Student: The target is the bacterial small ribosomal subunit protein uS8: MYIDLLTKIKNAQAVGKKVLKTRFSRIDKTIADILVRQEFIESTEIKGRPSKRFIFINLRGNRDIEACEFISKPSVHQYAGYKELRSVKGGHGTLIVSTPKGIMTAVEAKREKVGGELLFKIW

The starting nanobody, numbered sequentially along its chain, is: QVQLVESGGGLVQSGDSLRLSCTASGRISSFALMGWYRQAPGKRRELVADIFFSGSIDYADSVKGRFTISRDNTKDTVYLQMNSLKPEDTAVYYCNAWRFIGNLNYWGKGTQVTVSS

Backbone model:
């Protein structure tokens, strides 16, 4: 679950770790790539054998994760159409949305005219 | 529904090149991950290469340096350039596309690649 990934990254950054190693999943890699694009982490690399792969996350981004607010939870899923995303901000955060066109920021989703499930805010 | 259409397979000689392509049809586009798998007779289907929407790529060790994967996100199309082909590359090559929402996998019907010595 990507919630565990976000917690691991936040905790590792808080104690000044430079690299985080975590088990590979397509979900986690997809989220990590978004965090790279949003400059919360520097880069990622997949290593290991095909049957036992890992994601190596270089944590020195331009922005440390200060906080996460999880919006969709295992028992509660929240959705928004792209027109409703225009009111999303907070001044401090980036909203991540799962859309039919991929996982992206709310700004990107609005530009692509797609809505989706609201996953989390991060700042 | 989503259909994946592969093309570009065939019979070639050792050392030759082939280029596979796969296009996802349907109204829903933009897969988080697209890739190629292959299956030789009597073997399990194995990953050849994956490419994420972000451009991040993973290759099987056996094809690194010889195969190149790329994608056109605007067309939901993935390509596999296969250079320096060897007889052990002989297999049916399957296109795979994965959607994050719903955790859904889609597979093509496969295209045969045969490399003679």
């Amino acid at each position: 679950m990507y919630i565990d990934l976000l917690t691991k990254i936040k905790n590792a950054q808080a104690v000044g770790k430079k690299v985080l190693k975590t088990r590979f999943s397509r979900i986690d890699k997809t989220i990590a790539d978004i965090l790279v694009r949003q400059e919360f982490i520097e880069s990622t690399e997949i290593k290991g054998r095909p049957s036992k792969r890992f994601i190596f996350i270089n944590l020195r981004g331009n922005r440390d994760i200060e906080a996460c607010e999880f919006i969709s939870k295992p028992s509660v899923h929240q959705y928004a159409g792209y027109k409703e995303l225009r009111s999303v901000k907070g001044g401090h955060g980036t909203l991540i949305v799962s859309t039919p066109k991929g996982i992206m920021t709310a700004v990107e989703a609005k530009r692509e005219k797609v809505g989706g499930e609201l996953l989390f805010k991060i700042w | 529904q989503v259909q994946l259409v592969e093309s570009g397979g065939g019979l070639v000689q050792s050392g030759d090149s082939l280029r596979l392509s796969c296009t996802a049809s349907g109204r829903i586009s933009s897969f988080a991950l697209m890739g190629w798998y292959r299956q030789a007779p009597g073997k399990r289907r194995e990953l050849v290469a994956d490419i994420f929407f972000s451009g991040s790529i993973d290759y099987a060790d056996s094809v690194k340096g010889r195969f190149t994967i790329s994608r056109d996100n605007t067309k939901d199309t993935v390509y596999l350039q296969m250079n320096s082909l060897k007889p052990e590359d002989t297999a049916v090559y399957y296109c795979n596309a994965w959607r994050f929402i719903g955790n859904l996998n889609y597979w093509g019907k496969g295209t045969q690649v045969t490399v003679s010595s």

Tutor: All structures and effects on binding here come from prediction, not from laboratory measurement.

Student: What happens with F to Y at position 52, F to L at 53 and N to I at 103?

Tutor: Predicted binding is much weaker. In the parent sequence, F52 in CDR2 rests against the target's F24 and K29, while binder residues 53 and 103 only graze the target. The mutant has no reliable pose, so no one mutation can be blamed.

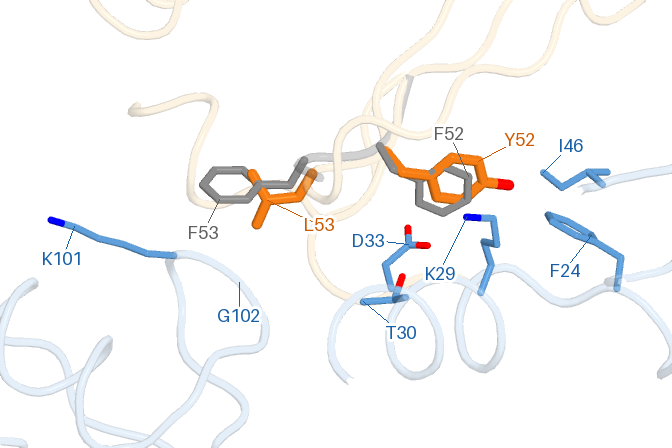
F to Y at position 52 and F to L at 53, overlaid on the parent's pose near target F24, K29 and K101, with old side chains gray, new ones orange and target residues blue. Only one of the repeated predictions is pictured each time, with dashes for its possible hydrogen bonds; only those that persist from model to model count as bonds in the text.

Student: And F to Q at position 52, F to Y at 53, S to Y at 54 and I to V at 101?

Tutor: Predicted affinity decreases sharply, and the placement is uncertain. The binder's small S54 hydrogen-bonds to target D33, where tyrosine may be too bulky. Glutamine also removes the ring that lies against target F24.

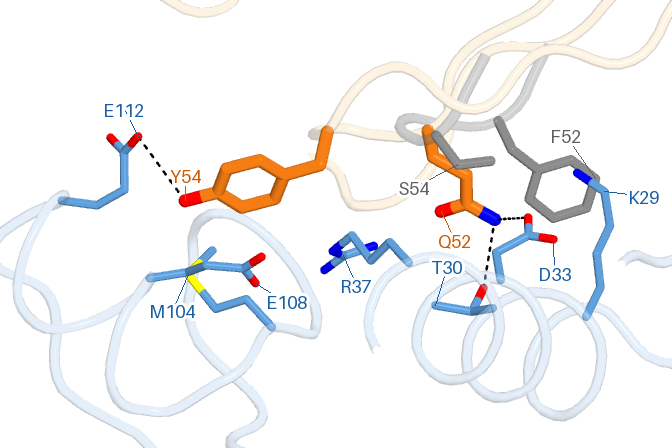
F to Q at position 52 and S to Y at 54, with target K29, T30 and D33.

Student: How about F to P at position 53, S to T at 56 and F to M at 100?

Tutor: These are predicted to be very harmful, leaving no trustworthy pose. The parent's F100, in CDR3, sits on a largely hydrophobic patch of target I27, T30, I103 and L119, which flexible methionine may fill less well. Proline could distort CDR2, and threonine could disturb the hydrogen bond from binder S56 to target K29.

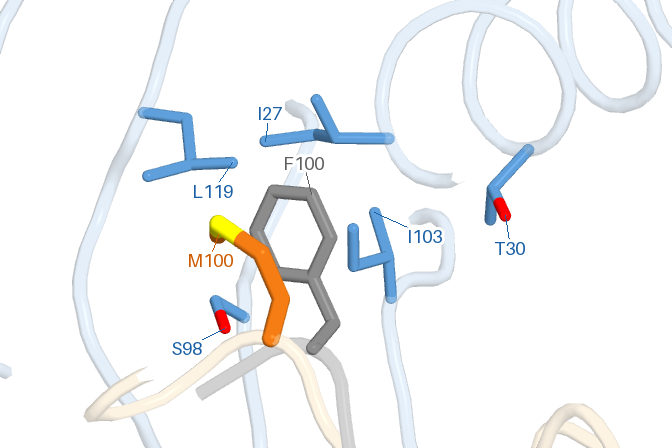
F to M at position 100, with target I27, T30, I103 and L119.

Student: What about S to K at position 30, S to A at 54 and W to F at 98?

Tutor: That mutant is far inferior by the score and cannot be placed with confidence. The parent's S30, in CDR1, hydrogen-bonds to the backbone of target K101, and its W98 covers target R26 and I27. Lysine may be repelled by that K101, phenylalanine offers less surface, and alanine cannot hydrogen-bond to target D33.

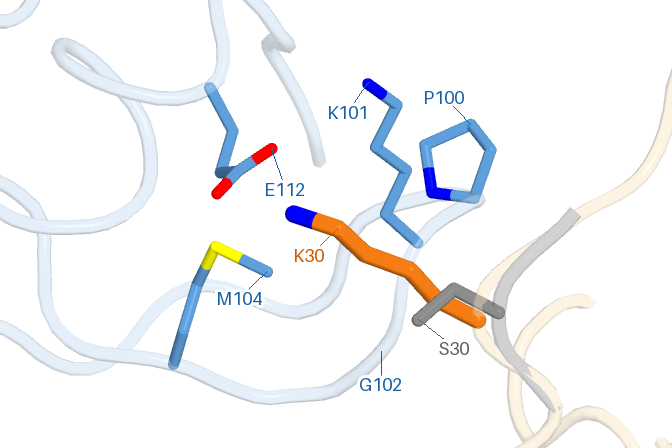
S to K at position 30, overlaid on the parent's pose beside target P100, K101 and G102.

Student: Suppose we take S to G at both positions 29 and 30, L to E at 33 and F to Q at 100?

Tutor: Predicted binding becomes far weaker, with no dependable pose. The glycines may loosen CDR1, and glutamine puts a polar group on the hydrophobic patch. Glutamate might pair with target R26, which binder L33 leans on, but any benefit is hidden in this combination.

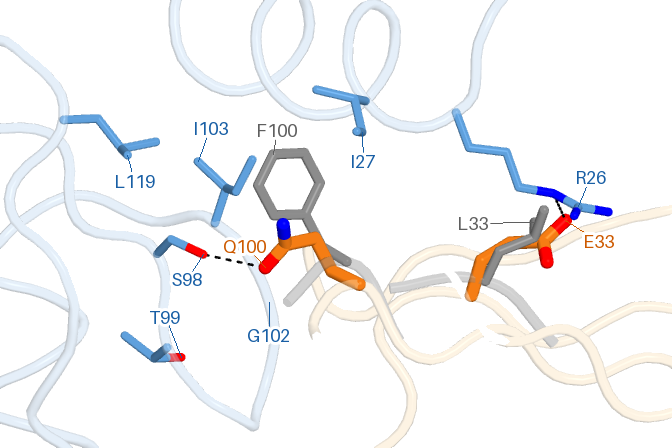
F to Q at position 100 and L to E at 33, with target R26, I27, I103 and L119.

Student: What comes of F to M at position 52, D to N at 58 and I to L at 101?

Tutor: A large decrease in predicted affinity, and an unresolved binding mode. The binder gives up its ring against target F24 and the charge that lets its D58 form a salt bridge with target R53. Its I101 only brushes target S98. This mutant cannot tell us which change matters.

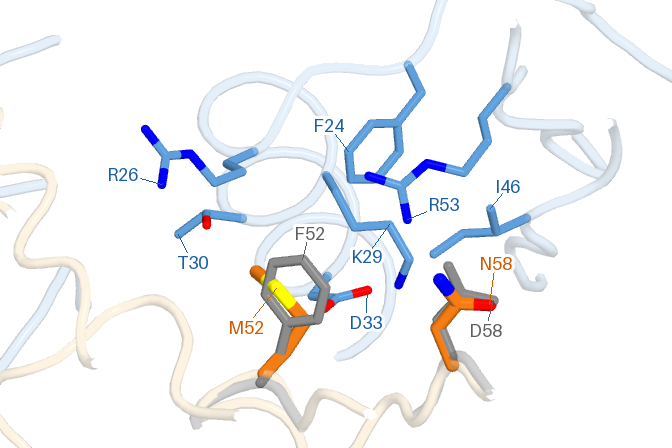
F to M at position 52 and D to N at 58, overlaid on the parent's pose near target F24, K29, I46 and R53.

Student: And S to V at position 29, L to M at 33, F to P at 53 and F to K at 100?

Tutor: The set is predicted to be very harmful, and no convincing complex emerges. Lysine would bring a charge against target I27, I103 and L119, a plausible cost, though the other mutations may contribute.

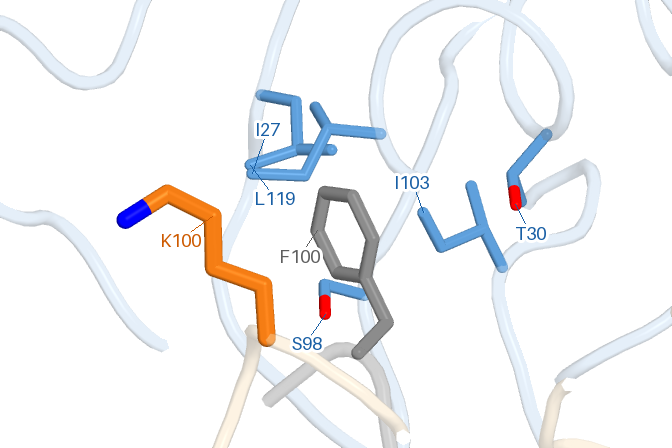
F to K at position 100, overlaid on the parent's pose among target I27, I103 and L119.

Student: What does D to N at position 58 do alone?

Tutor: Predicted binding is stronger, so this becomes the parent sequence. Aspartate lay against target I46 and formed the salt bridge with target R53, which asparagine merely grazes. Meanwhile, binder F52 gains contact with target R26, and binder F53 with target G102. Perhaps CDR2 settles better without that charge. This also suggests that the earlier loss with N58 came from the accompanying mutations.

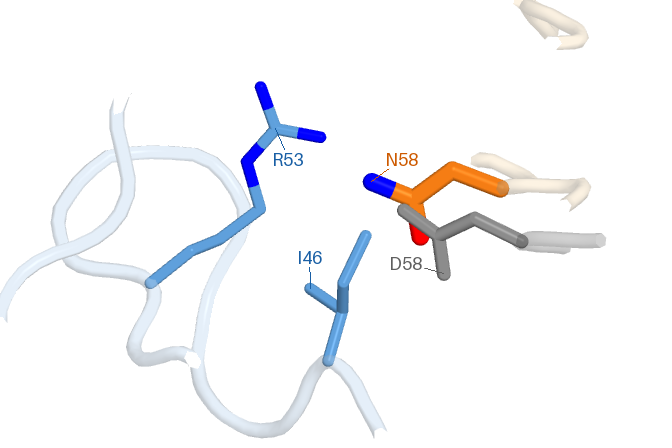
D to N at position 58, with target I46 and R53.

Student: What about D to E at position 50, F to K at 53 and I to K at 101?

Tutor: Predicted affinity increases, and all three are carried forward. Binder D50 had no stable contact, but the longer glutamate reaches target R53 for a salt bridge. Binder K53 hydrogen-bonds to the backbone of target K101, replacing phenylalanine's packing on that loop. At binder position 101, packing on target S98 and E117 fades to light contact with Y79 and S98.

Elsewhere, the binder's framework Y37 and CDR3 N96 gain hydrogen bonds to target R26, while its F52 loses touch with that arginine. The new polar contacts may explain the gain, but the mutations share the credit.

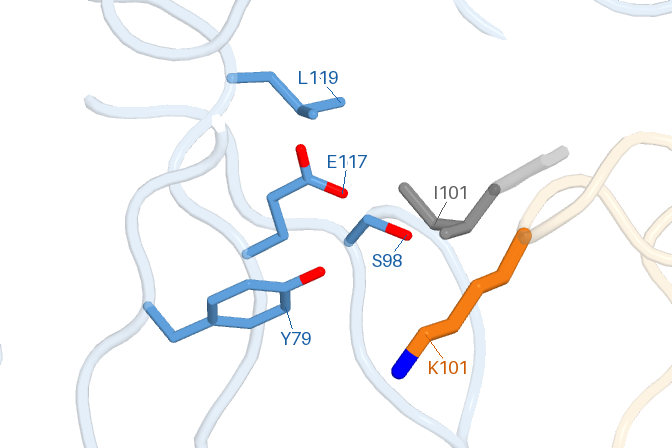
I to K at position 101, with target Y79, S98 and E117.

Student: How does the binder fare with A to D at position 32, L to F at 33, F to Y at 52 and N to E at 105?

Tutor: It is superior by the score and becomes the new parent sequence. Binder A32 hardly reached target T30, whereas aspartate nestles against T30 and G102 and hydrogen-bonds to the backbone of target I103. Binder E105 turns a hydrogen bond with target R26 into a salt bridge. The binder's F33 still rests on R26, and its Y52 on target F24 and K29.

Binder S30 and R99 also gain hydrogen bonds to the backbone of target G102 and P100, respectively, although binder F100 loses contact with target T30 and I31. A closer grip on that loop and on R26 may be what helps.

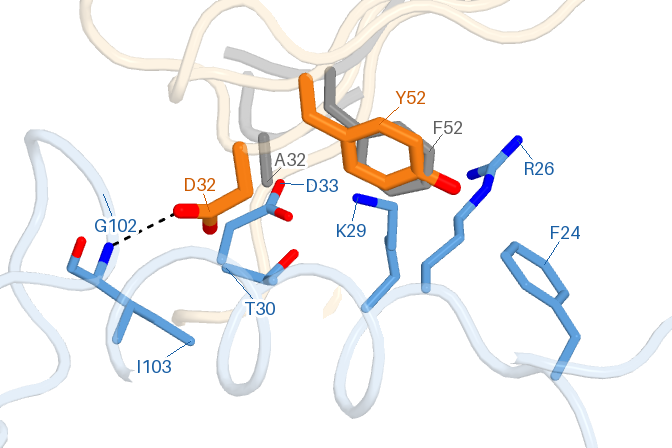
F to Y at position 52 and A to D at 32, with target F24, K29, T30, G102 and I103.

Student: What follows from S to F at position 29, F to Y at 33, S to L at 56 and R to Y at 99?

Tutor: Much weaker predicted binding, without a credible pose. Leucine cannot keep binder S56's hydrogen bond to target K29, and replacing binder R99 may undo its hold on target P100. Either could contribute.

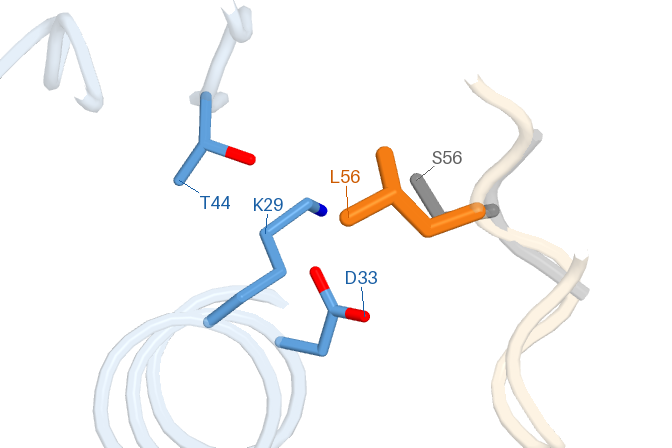
S to L at position 56, overlaid on the parent's pose near target K29, D33 and T44.

Student: And S to G at position 54, N to Y at 58 and W to P at 98?

Tutor: Predicted affinity decreases greatly. Binder Y58 extends asparagine's contact with target I46 to P50 and R53, and hydrogen-bonds to the backbone of target G48. But glycine loses the hydrogen bond to target D33, and proline keeps target R26 while losing I27. Binder S30, D32 and R99 also lose contacts with target G102 or P100. The gains at one edge apparently cannot offset these losses.

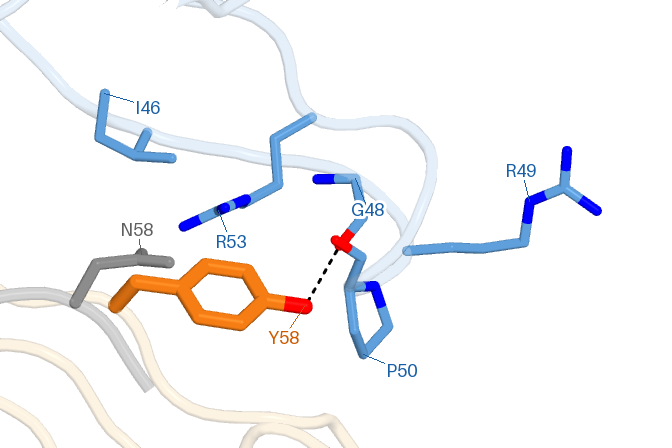
N to Y at position 58, with target I46, G48, P50 and R53.

Student: What about D to L at position 32, F to W at 33 and S to A at 54?

Tutor: They are predicted to be very harmful, and the pose is uncertain. Leucine and alanine lack the polar side chains that suited the target's I103 backbone and D33, and tryptophan may crowd target R26.

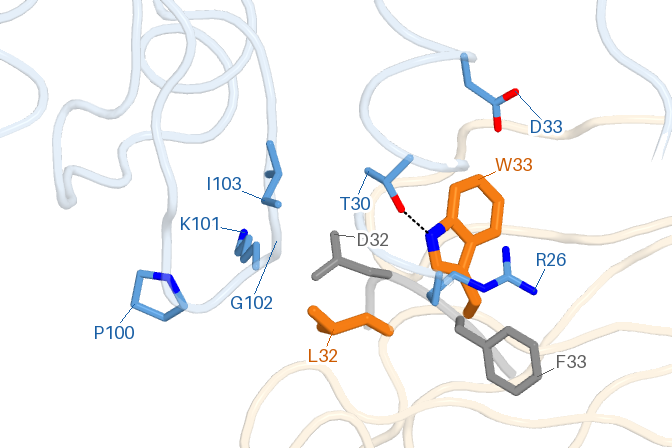
D to L at position 32 and F to W at 33, with target R26, T30, G102 and I103.

Student: What does S to W at position 56 do?

Tutor: It makes predicted binding much weaker. Tryptophan lies against target K29 and I46, but serine's hydrogen bond to K29 is gone. Although binder F100 gains contact with target Y2, binder S30 and D32 lose contacts with the target's K101 and G102 loop. The bulky ring seems to shift the binder, at a cost to CDR1.

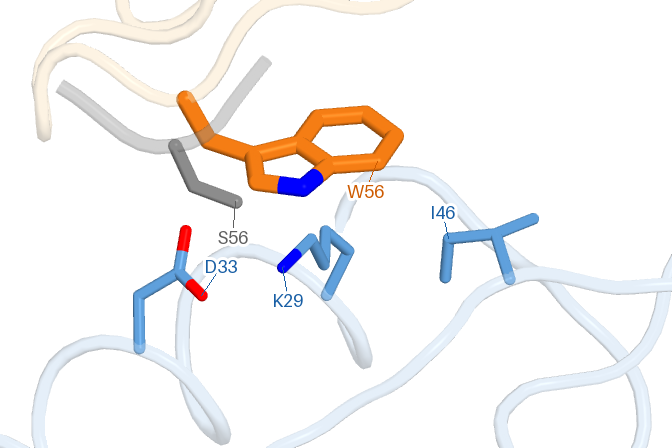
S to W at position 56, with target K29, D33 and I46.

Student: How about E to D at position 50, K to W at 53 and S to H at 54?

Tutor: The mutant is far inferior by the score, with no reliable placement. Aspartate may be too short to reach target R53, as it was before. The larger rings could also disrupt the hydrogen bonds to the target's K101 backbone and D33.

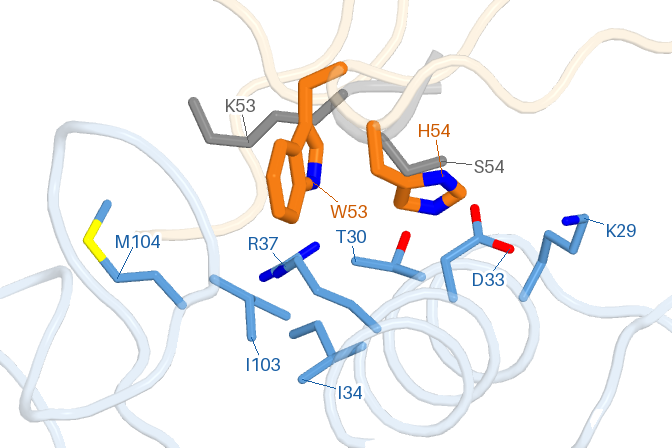
K to W at position 53 and S to H at 54, overlaid on the parent's pose near target T30, D33 and I103.

Student: And Y to K at position 52?

Tutor: Predicted affinity decreases steeply, and no firm pose remains. This mutation alone removes the ring lying on target F24 and K29. It would also put a positive charge near target K29 and R26, so lost packing and repulsion are both plausible causes.

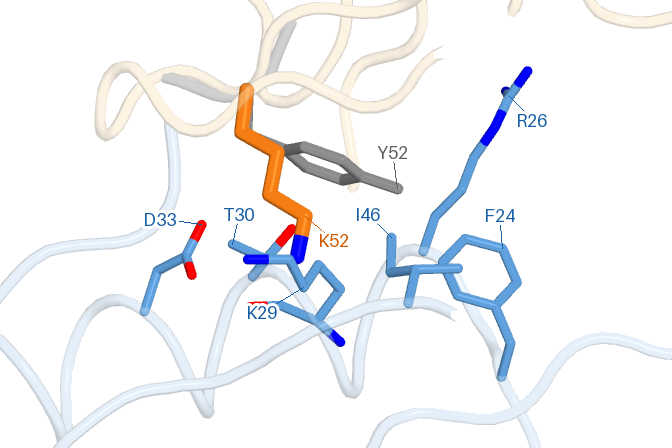
Y to K at position 52, overlaid on the parent's pose near target F24, R26 and K29.

Student: Which design comes out best overall?

Tutor: The one that adds D32, F33, Y52 and E105 to E50, K53, N58 and K101. Its predicted binding is far stronger than the starting design's, and its modelled interface is confident: QVQLVESGGGLVQSGDSLRLSCTASGRISSFDFMGWYRQAPGKRRELVAEIYKSGSINYADSVKGRFTISRDNTKDTVYLQMNSLKPEDTAVYYCNAWRFKGNLEYWGKGTQVTVSS

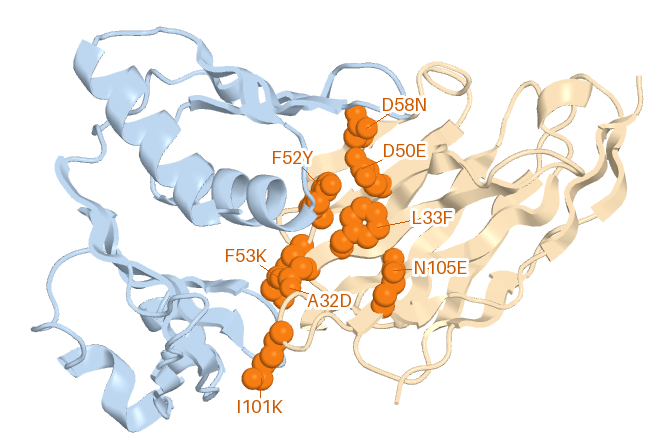
The final complex, with the target pale blue, the binder pale orange and side chains that differ from the start as orange spheres.

Student: So what does this target want from a binder?

Tutor: The predictions favor aromatic side chains at binder positions 52, against target F24 and K29; 98, against target R26 and I27; and 100, on the patch of target I27, I103 and L119. They favor surrounding target R26 with the binder's F33 ring, hydrogen bonds from Y37 and N96, and the charge of E105. Target R53 seems best served by glutamate at binder position 50, with neutral asparagine at 58.

The binder's polar S30, D32, K53 and R99 hold the backbone of the target's P100 to I103 stretch, and its small serines at 54 and 56 hydrogen-bond to target D33 and K29.

The clearest things to avoid are lysine at binder position 52 and tryptophan at 56, each predicted to be very harmful alone. Replacing binder S54, W98 or F100 also looks unfavorable, though that evidence comes only from combined mutations.